Engineer: The target is 6,7-dimethyl-8-ribityllumazine synthase from Actinomycetota: MSSYSEAEAQAYSGSLKVAENDAYVLVASRYNDFITRELIDGVTNGLKFYGASEKNIELVRVPGAMEIPLAAKWLAATGRYCAIICLGSVIRGATTHYEVVVNACSEGVARVGLESGVPTIFGVLTTENIEQAIERSEMTLGNKGHEFAATAIEMVALKRSI

The starting design is a 66-residue minibinder: QYNFKEYKDKYFFQTPSGNQLYSFSDGDKEIYLYKSRDYYALIEGNDSYDLTEEEFEELVKQFEEQ

Co-folded model of the target and the binder:
Amino acid sequence: MSSYSEAEAQAYSGSLKVAENDAYVLVASRYNDFITRELIDGVTNGLKFYGASEKNIELVRVPGAMEIPLAAKWLAATGRYCAIICLGSVIRGATTHYEVVVNACSEGVARVGLESGVPTIFGVLTTENIEQAIERSEMTLGNKGHEFAATAIEMVALKRSI
Amino acid sequence: QYNFKEYKDKYFFQTPSGNQLYSFSDGDKEIYLYKSRDYYALIEGNDSYDLTEEEFEELVKQFEEQ
Repeated sequence: MSSYSEAEAQAYSGSLKVAENDAYVLVASRYNDFITRELIDGVTNGLKFYGASEKNIELVRVPGAMEIPLAAKWLAATGRYCAIICLGSVIRGATTHYEVVVNACSEGVARVGLESGVPTIFGVLTTENIEQAIERSEMTLGNKGHEFAATAIEMVALKRSI
Repeated sequence: QYNFKEYKDKYFFQTPSGNQLYSFSDGDKEIYLYKSRDYYALIEGNDSYDLTEEEFEELVKQFEEQ
């Protein structure tokens, strides 16, 4: 009777290893740039940590989170990138606009990934206040950018393994 | 060109990594001064404006005057 272990299970998973010429594009909103610039740095450093070359990491700036999905769609259509990483910060304010922006952005980004087949990462922070946004983007604690980079790399590798 | 003496509600927040946020509020509007390791900013709503170290320090003095 053969034994079964999880190390020997038939599984599909992505490795955290970047292929030599893998190209990434970051689509980053300009709103709350004091946060978004930290996310850009975190993603860039995360990608380089896993082996990406800086020359293969491109940056596109858009006015706000509402414009991220369309730019991501344009970039996915080029066929130049193995993954697209969408970055921004939407902080709940005094108006009801917050949910409209968050939902439009998140749903649009998800749609780009599904329609194009290009891993498209939703790296837009959606927080109740400015303090949460700072905590999730500061370089030493909780900078989500490294996690977004790792997610992109894993999804690219997973796609290739299937 | 901000006169922060009109903003009576103030607080200070610092992250474990040492990033600093100074808040000035008049009850309706909030303006923040932000310091990270790499830059200084003034934040108003969704907009951020880079500051020099000198500009930041000058504005922080207004926070400390009360």

Where do they meet?

Analyst: The binder's strands cover the target's hydrophobic Phe34, Ile130 and Ile134. Around these lie the target's acidic Glu38, Asp41, Glu131, Glu135 and Glu138, and its basic Arg37. All structures and binding effects here come from computation, with nothing measured.

Engineer: What happens when the binder takes Ser17Gly and Ile43Val?

Analyst: That mutant outperforms the start in silico and becomes the baseline. Loop residue Ser17 hydrogen-bonds to target Glu138 and rests on Thr140, whereas glycine only grazes them. Val43 keeps isoleucine's contact with target Phe34. Binder Asn19 and Tyr34 gain hydrogen bonds to target Glu38, though binder Asn46 loses its backbone bond and Ser48 its packing. Smaller residues may let the sheet settle differently.

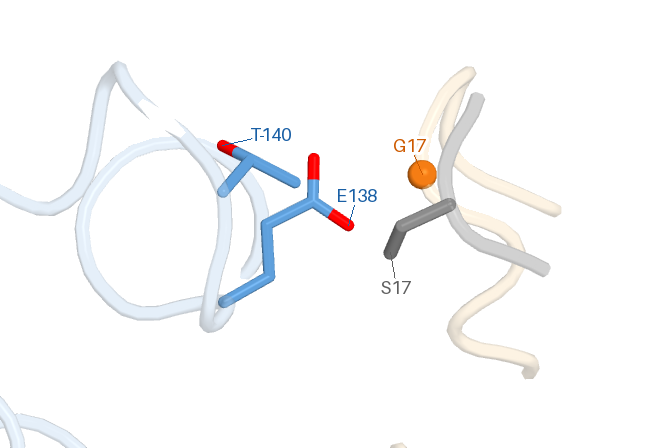
Ser17Gly beside target Glu138 and Thr140, with the old side chain gray, the new one orange and target residues blue. Throughout, dashed lines are the polar contacts of just the one model drawn; the description keeps to bonds found in a majority of the models.

Engineer: How about Gly17Thr with Leu21Thr?

Analyst: It is far inferior by the score, with no reliable placement on the target. In the baseline, the binder's Leu21, on the second strand, lies against target Ile130 and Ile134. Shorter, polar threonine probably covers them poorly, although branching at loop position 17 could also matter.

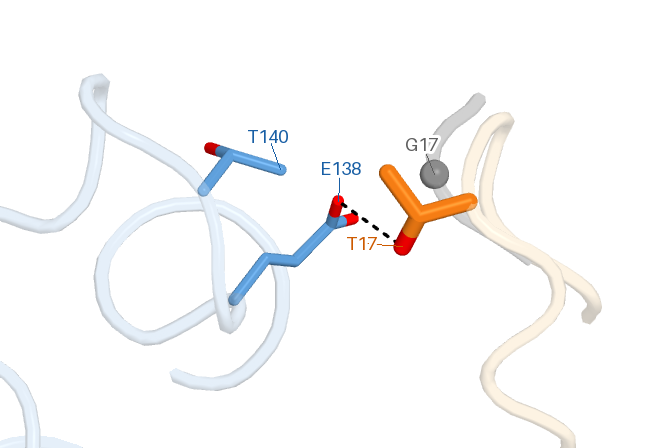
Gly17Thr with target Glu138 and Thr140.

Engineer: And Tyr34Ile with Tyr39Asp?

Analyst: These changes are expected to hurt badly, and the binding mode becomes uncertain. Binder Tyr34, on the third strand, touches target Phe34 and Ile134. Tyr39, on the fourth, lies along target Arg37 and hydrogen-bonds to the backbone of Phe34. Both also bond to target Glu38, so the mutant gives up rings that combine packing with hydrogen bonding.

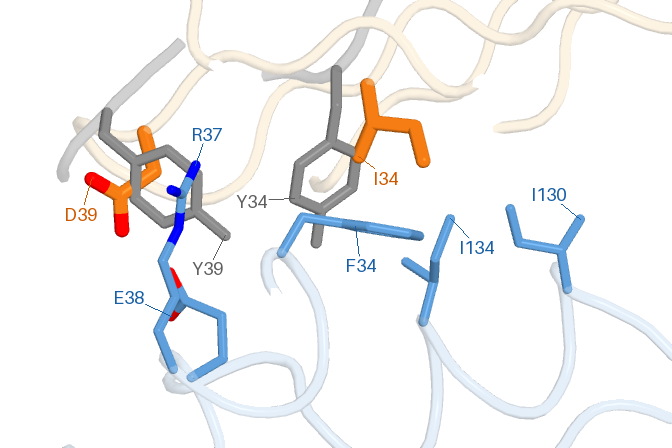
Tyr34Ile and Tyr39Asp with target Phe34, Arg37, Glu38 and Ile134.

Engineer: What about Ser36Lys and Tyr39Ser?

Analyst: The mutant underperforms severely in silico and finds no convincing position. Binder Ser36 only brushes target Glu38, which lysine might pair with. Serine at 39 keeps a hydroxyl, but presumably lacks tyrosine's reach and packing surface.

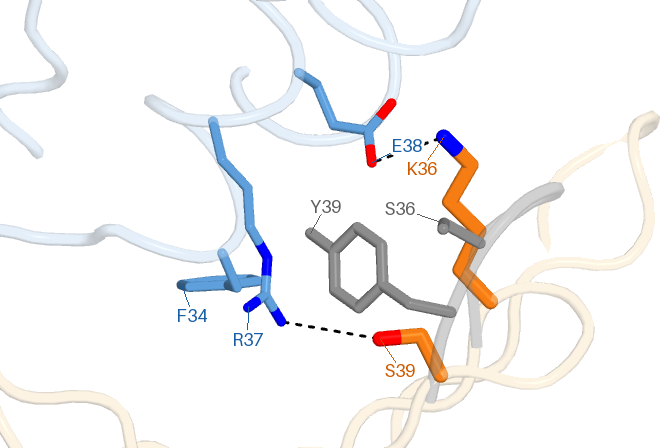
Tyr39Ser and Ser36Lys with target Phe34, Arg37 and Glu38.

Engineer: Leu21Val with Tyr39Glu?

Analyst: It is much less likely to bind, by the model, and its docking is unresolved. Valine has less reach toward the target's isoleucines, while glutamate replaces a ring with negative charge near target Glu38 and Asp41. Either could be responsible.

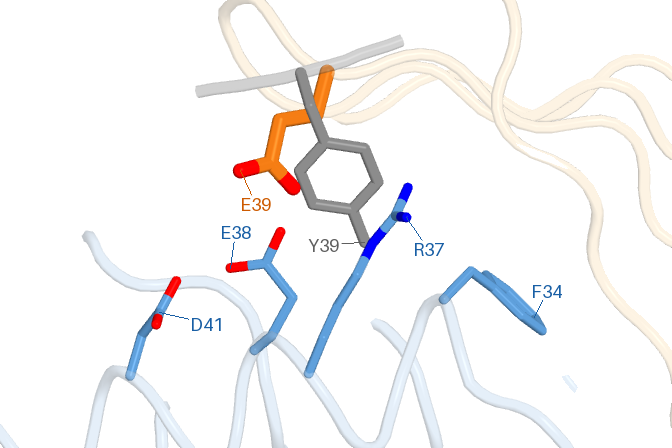
Tyr39Glu with target Phe34, Arg37, Glu38 and Asp41.

Engineer: How do Leu21His and Arg37Glu fare?

Analyst: The pair is far inferior by the score, leaving no dependable arrangement. Histidine brings polarity to leucine's oily patch. The binder's loop residue Arg37 lies against target Met139 and bonds to its backbone, and glutamate cannot donate that hydrogen bond.

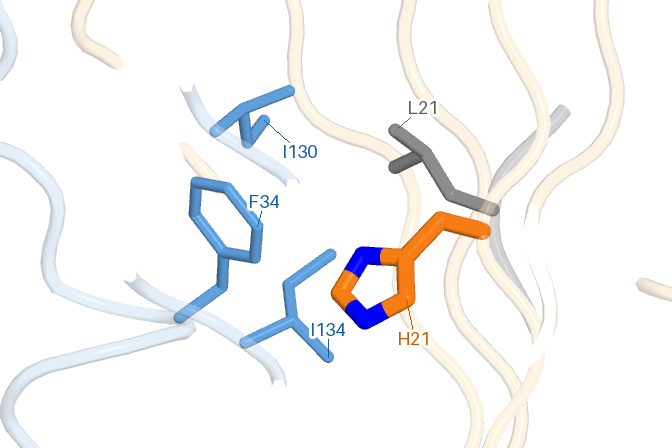
Leu21His, laid onto the baseline's pose, with target Phe34, Ile130 and Ile134.

Engineer: Take Thr15Lys and Tyr34Ile.

Analyst: Together they are expected to hurt greatly, and no trustworthy complex emerges. Binder Thr15, on the first strand, fits against target Ile134, Glu135 and Glu138, hydrogen-bonding to the last. Lysine suits the charge but may be too long, and the binder again loses Tyr34.

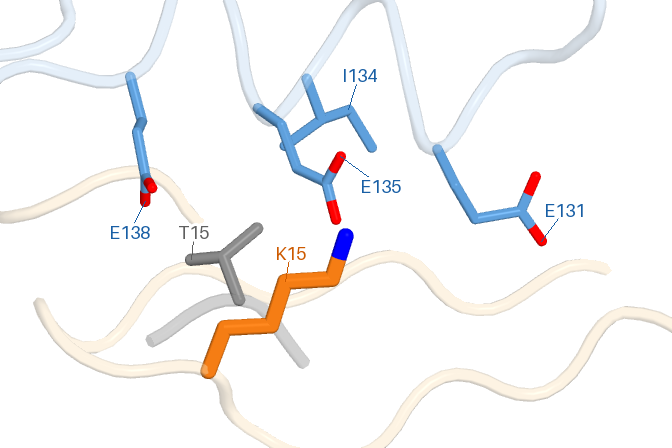
Thr15Lys, laid onto the baseline's pose, with target Ile134, Glu135 and Glu138.

Engineer: What of Phe13Ile and Val43Ile?

Analyst: This mutant underperforms in silico. Binder Phe13 spans target Glu131 and Glu135, while isoleucine reaches only Glu131, suggesting that the ring's breadth is useful. Position 43 still touches target Phe34. Binder Tyr11 loses its packing on Glu131, and Asn19 switches its hydrogen bond from target Glu38 to Glu138.

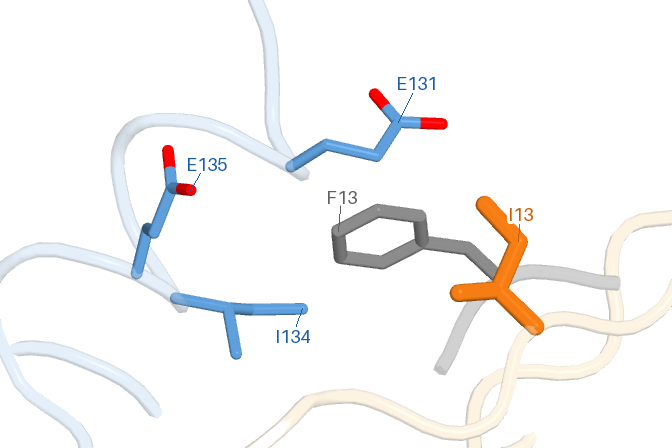
Phe13Ile with target Glu131, Ile134 and Glu135.

Engineer: Gly17Lys and Tyr34Arg?

Analyst: The result is far less likely to bind, by the model, and cannot be placed with confidence. Both add positive charge near target glutamates, but that apparently cannot offset filling the glycine position, losing the ring against target Phe34 and Ile134, or both.

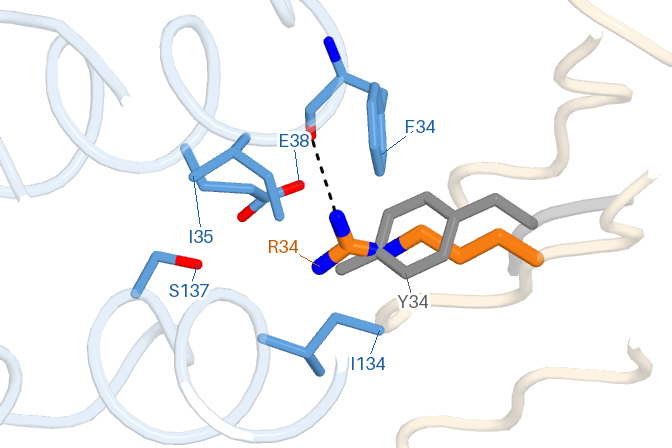
Tyr34Arg with target Phe34, Glu38 and Ile134.

Engineer: What do Pro16Lys and Ser48Thr do?

Analyst: The mutant is superior by the score and becomes the baseline. Binder Ser48, on the fifth strand, hardly meets target Phe34. Threonine, with its extra methyl, nestles against target Asp33 and Phe34 and hydrogen-bonds to their backbone. Binder Asn46 regains its backbone bond to target Asn32, while Thr15 and Arg37 lose some packing. Lys16, like proline, only skims target Glu138, so threonine is the likelier contributor, though neither change appears alone.

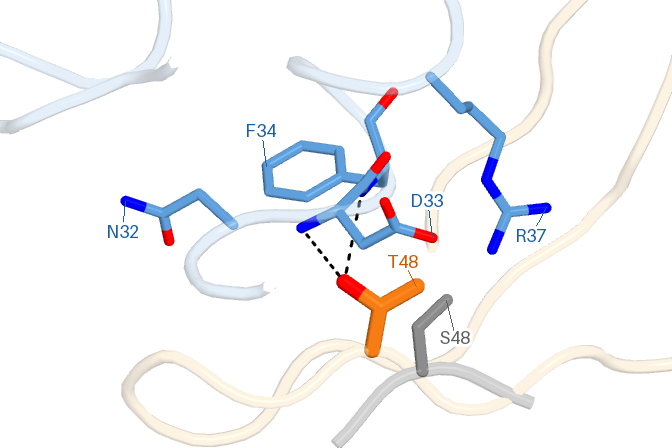
Ser48Thr with target Asn32, Asp33 and Phe34.

Engineer: And Leu21Trp with Tyr34Leu?

Analyst: It underperforms heavily in silico, without a credible docked structure. Tryptophan may crowd target Ile130 and Ile134, and leucine cannot make tyrosine's hydrogen bond to target Glu38. Staying hydrophobic seems insufficient.

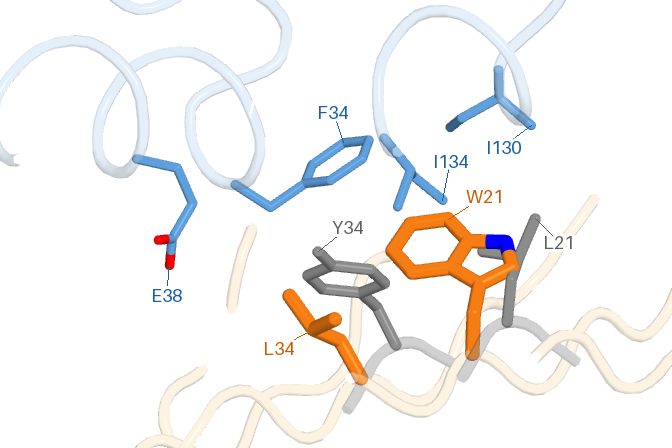
Leu21Trp and Tyr34Leu with target Phe34, Glu38, Ile130 and Ile134.

Engineer: How does Leu21Asn with Tyr39Val compare?

Analyst: It is far inferior by the score. Asn21 touches target Ile134 but loses Ile130. Val39 merely grazes target Arg37, giving up tyrosine's contacts with Phe34 and Glu38. Binder Arg37 gains a salt bridge to target Glu38, which apparently cannot compensate.

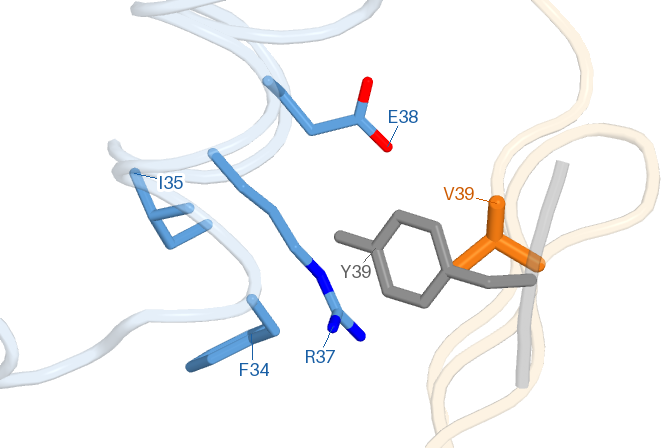
Tyr39Val with target Phe34, Arg37 and Glu38.

Engineer: Tyr11Met and Asn19Arg?

Analyst: They are expected to hurt. Binder Tyr11 packs against and hydrogen-bonds to target Glu131, whereas methionine makes no lasting contact. Arg19 improves on asparagine's faint contacts, forming a salt bridge with target Glu38 and leaning on Ile134 and Glu138. However, binder Tyr34 loses its bond to Glu38, and Tyr39 its bond to the target backbone. Arginine may be competing with them.

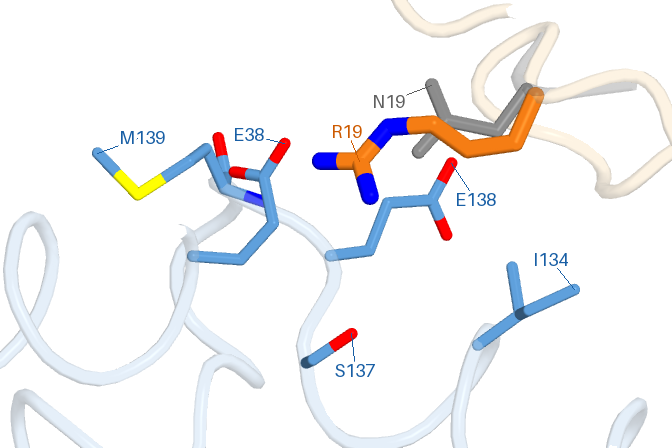
Asn19Arg with target Glu38, Ile134 and Glu138.

Engineer: What about Tyr34Leu with Tyr39Lys?

Analyst: By the model, this mutant is much less likely to bind. Leu34 keeps target Phe34 but loses Ile134 and the bond to Glu38. Lys39 forms salt bridges with target Glu38 and Asp41, yet gives up tyrosine's packing and backbone bond. Charge pairing seems a poor substitute for the rings.

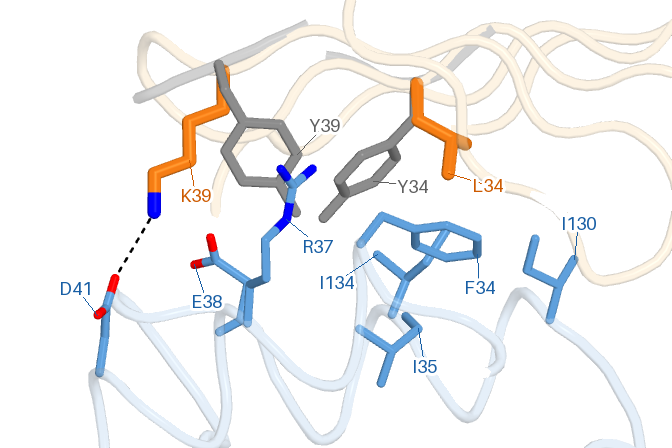
Tyr39Lys and Tyr34Leu with target Phe34, Glu38, Asp41 and Ile134.

Engineer: Gln20Asn and Val43Ile?

Analyst: The combination is inferior by the score. Neither residue at binder position 20 holds a contact, and both at 43 touch target Phe34. Binder Tyr11 loses packing and Tyr34 its hydrogen bond, despite new contacts from Lys16, Asn19 and Arg37. Both mutants restoring Ile43 fall behind, so its extra bulk may shift the sheet.

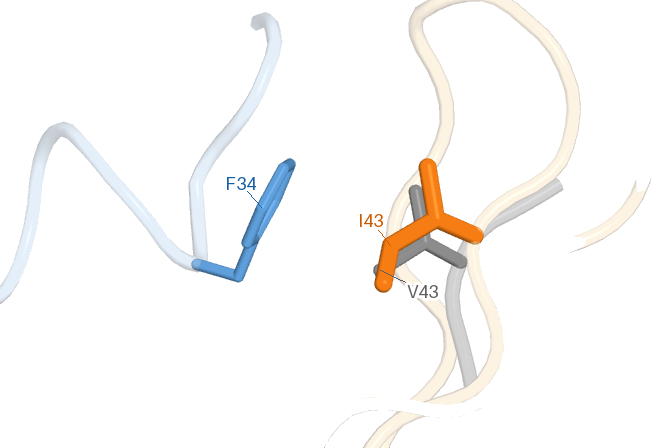
Val43Ile with target Phe34.

Engineer: And Phe4Leu with Thr15Ser?

Analyst: This mutant outperforms the baseline in silico and replaces it. Binder position 4 has no stable target contact either way. Ser15 keeps the hydrogen bond to target Glu138 but sheds threonine's packing. Binder Phe13 now reaches target Ile134, and binder Arg37 pairs with Glu38 and rests on Met139, while Tyr39 loses its bonds to Phe34 and Glu38. With such mixed shifts, the cause of the gain is unclear.

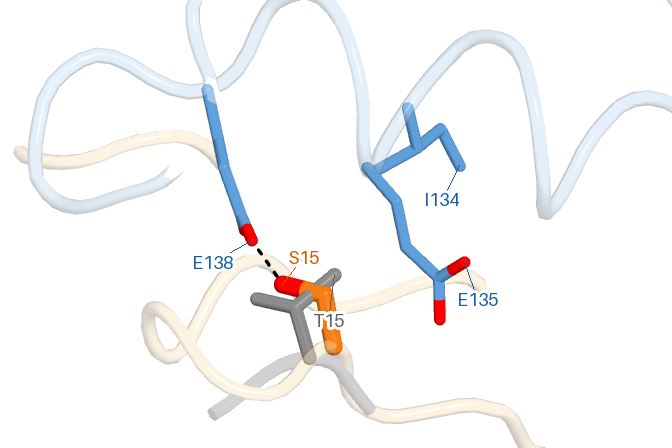
Thr15Ser with target Ile134, Glu135 and Glu138.

Engineer: Which design is best overall?

Analyst: That last mutant, which is far superior to the start by the score and has a confidently predicted interface. It carries Phe4Leu, Thr15Ser, Pro16Lys, Ser17Gly, Ile43Val and Ser48Thr: QYNLKEYKDKYFFQSKGGNQLYSFSDGDKEIYLYKSRDYYALVEGNDTYDLTEEEFEELVKQFEEQ

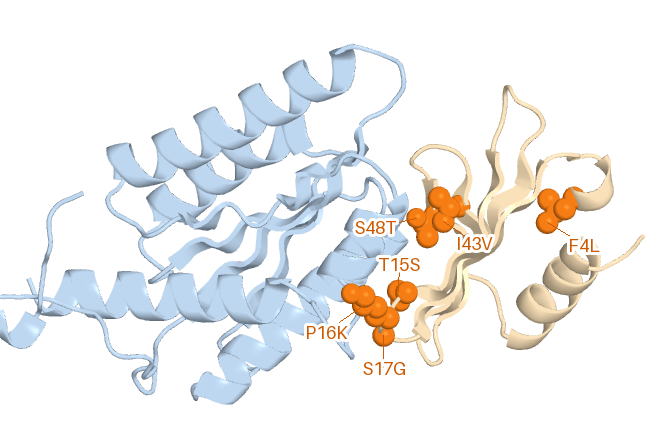
The final complex, with the target pale blue, the binder pale orange and side chains that differ from the start as orange spheres.

Engineer: So what does this target want from a binder?

Analyst: The predictions favor a core of binder Leu21, Tyr34 and Tyr39: a medium hydrophobic side chain against target Ile130 and Ile134, and hydrogen-bonding aromatic rings around target Phe34. Every large setback replaces at least one of these, though always alongside another change.

Beside that core, they favor binder rings at 11 and 13 over target Glu131, small Ser15 and Gly17 near target Glu138, and compact Val43 and Thr48 against target Phe34, with threonine also bonding to the backbone. Charges fit at the rim, where binder Arg37 pairs with target Glu38 and Asp41, and binder Asp50 with target Arg37. The predictions argue against resizing Leu21, making it polar, or trading the tyrosines for aliphatic, small or charged residues, even when a salt bridge results.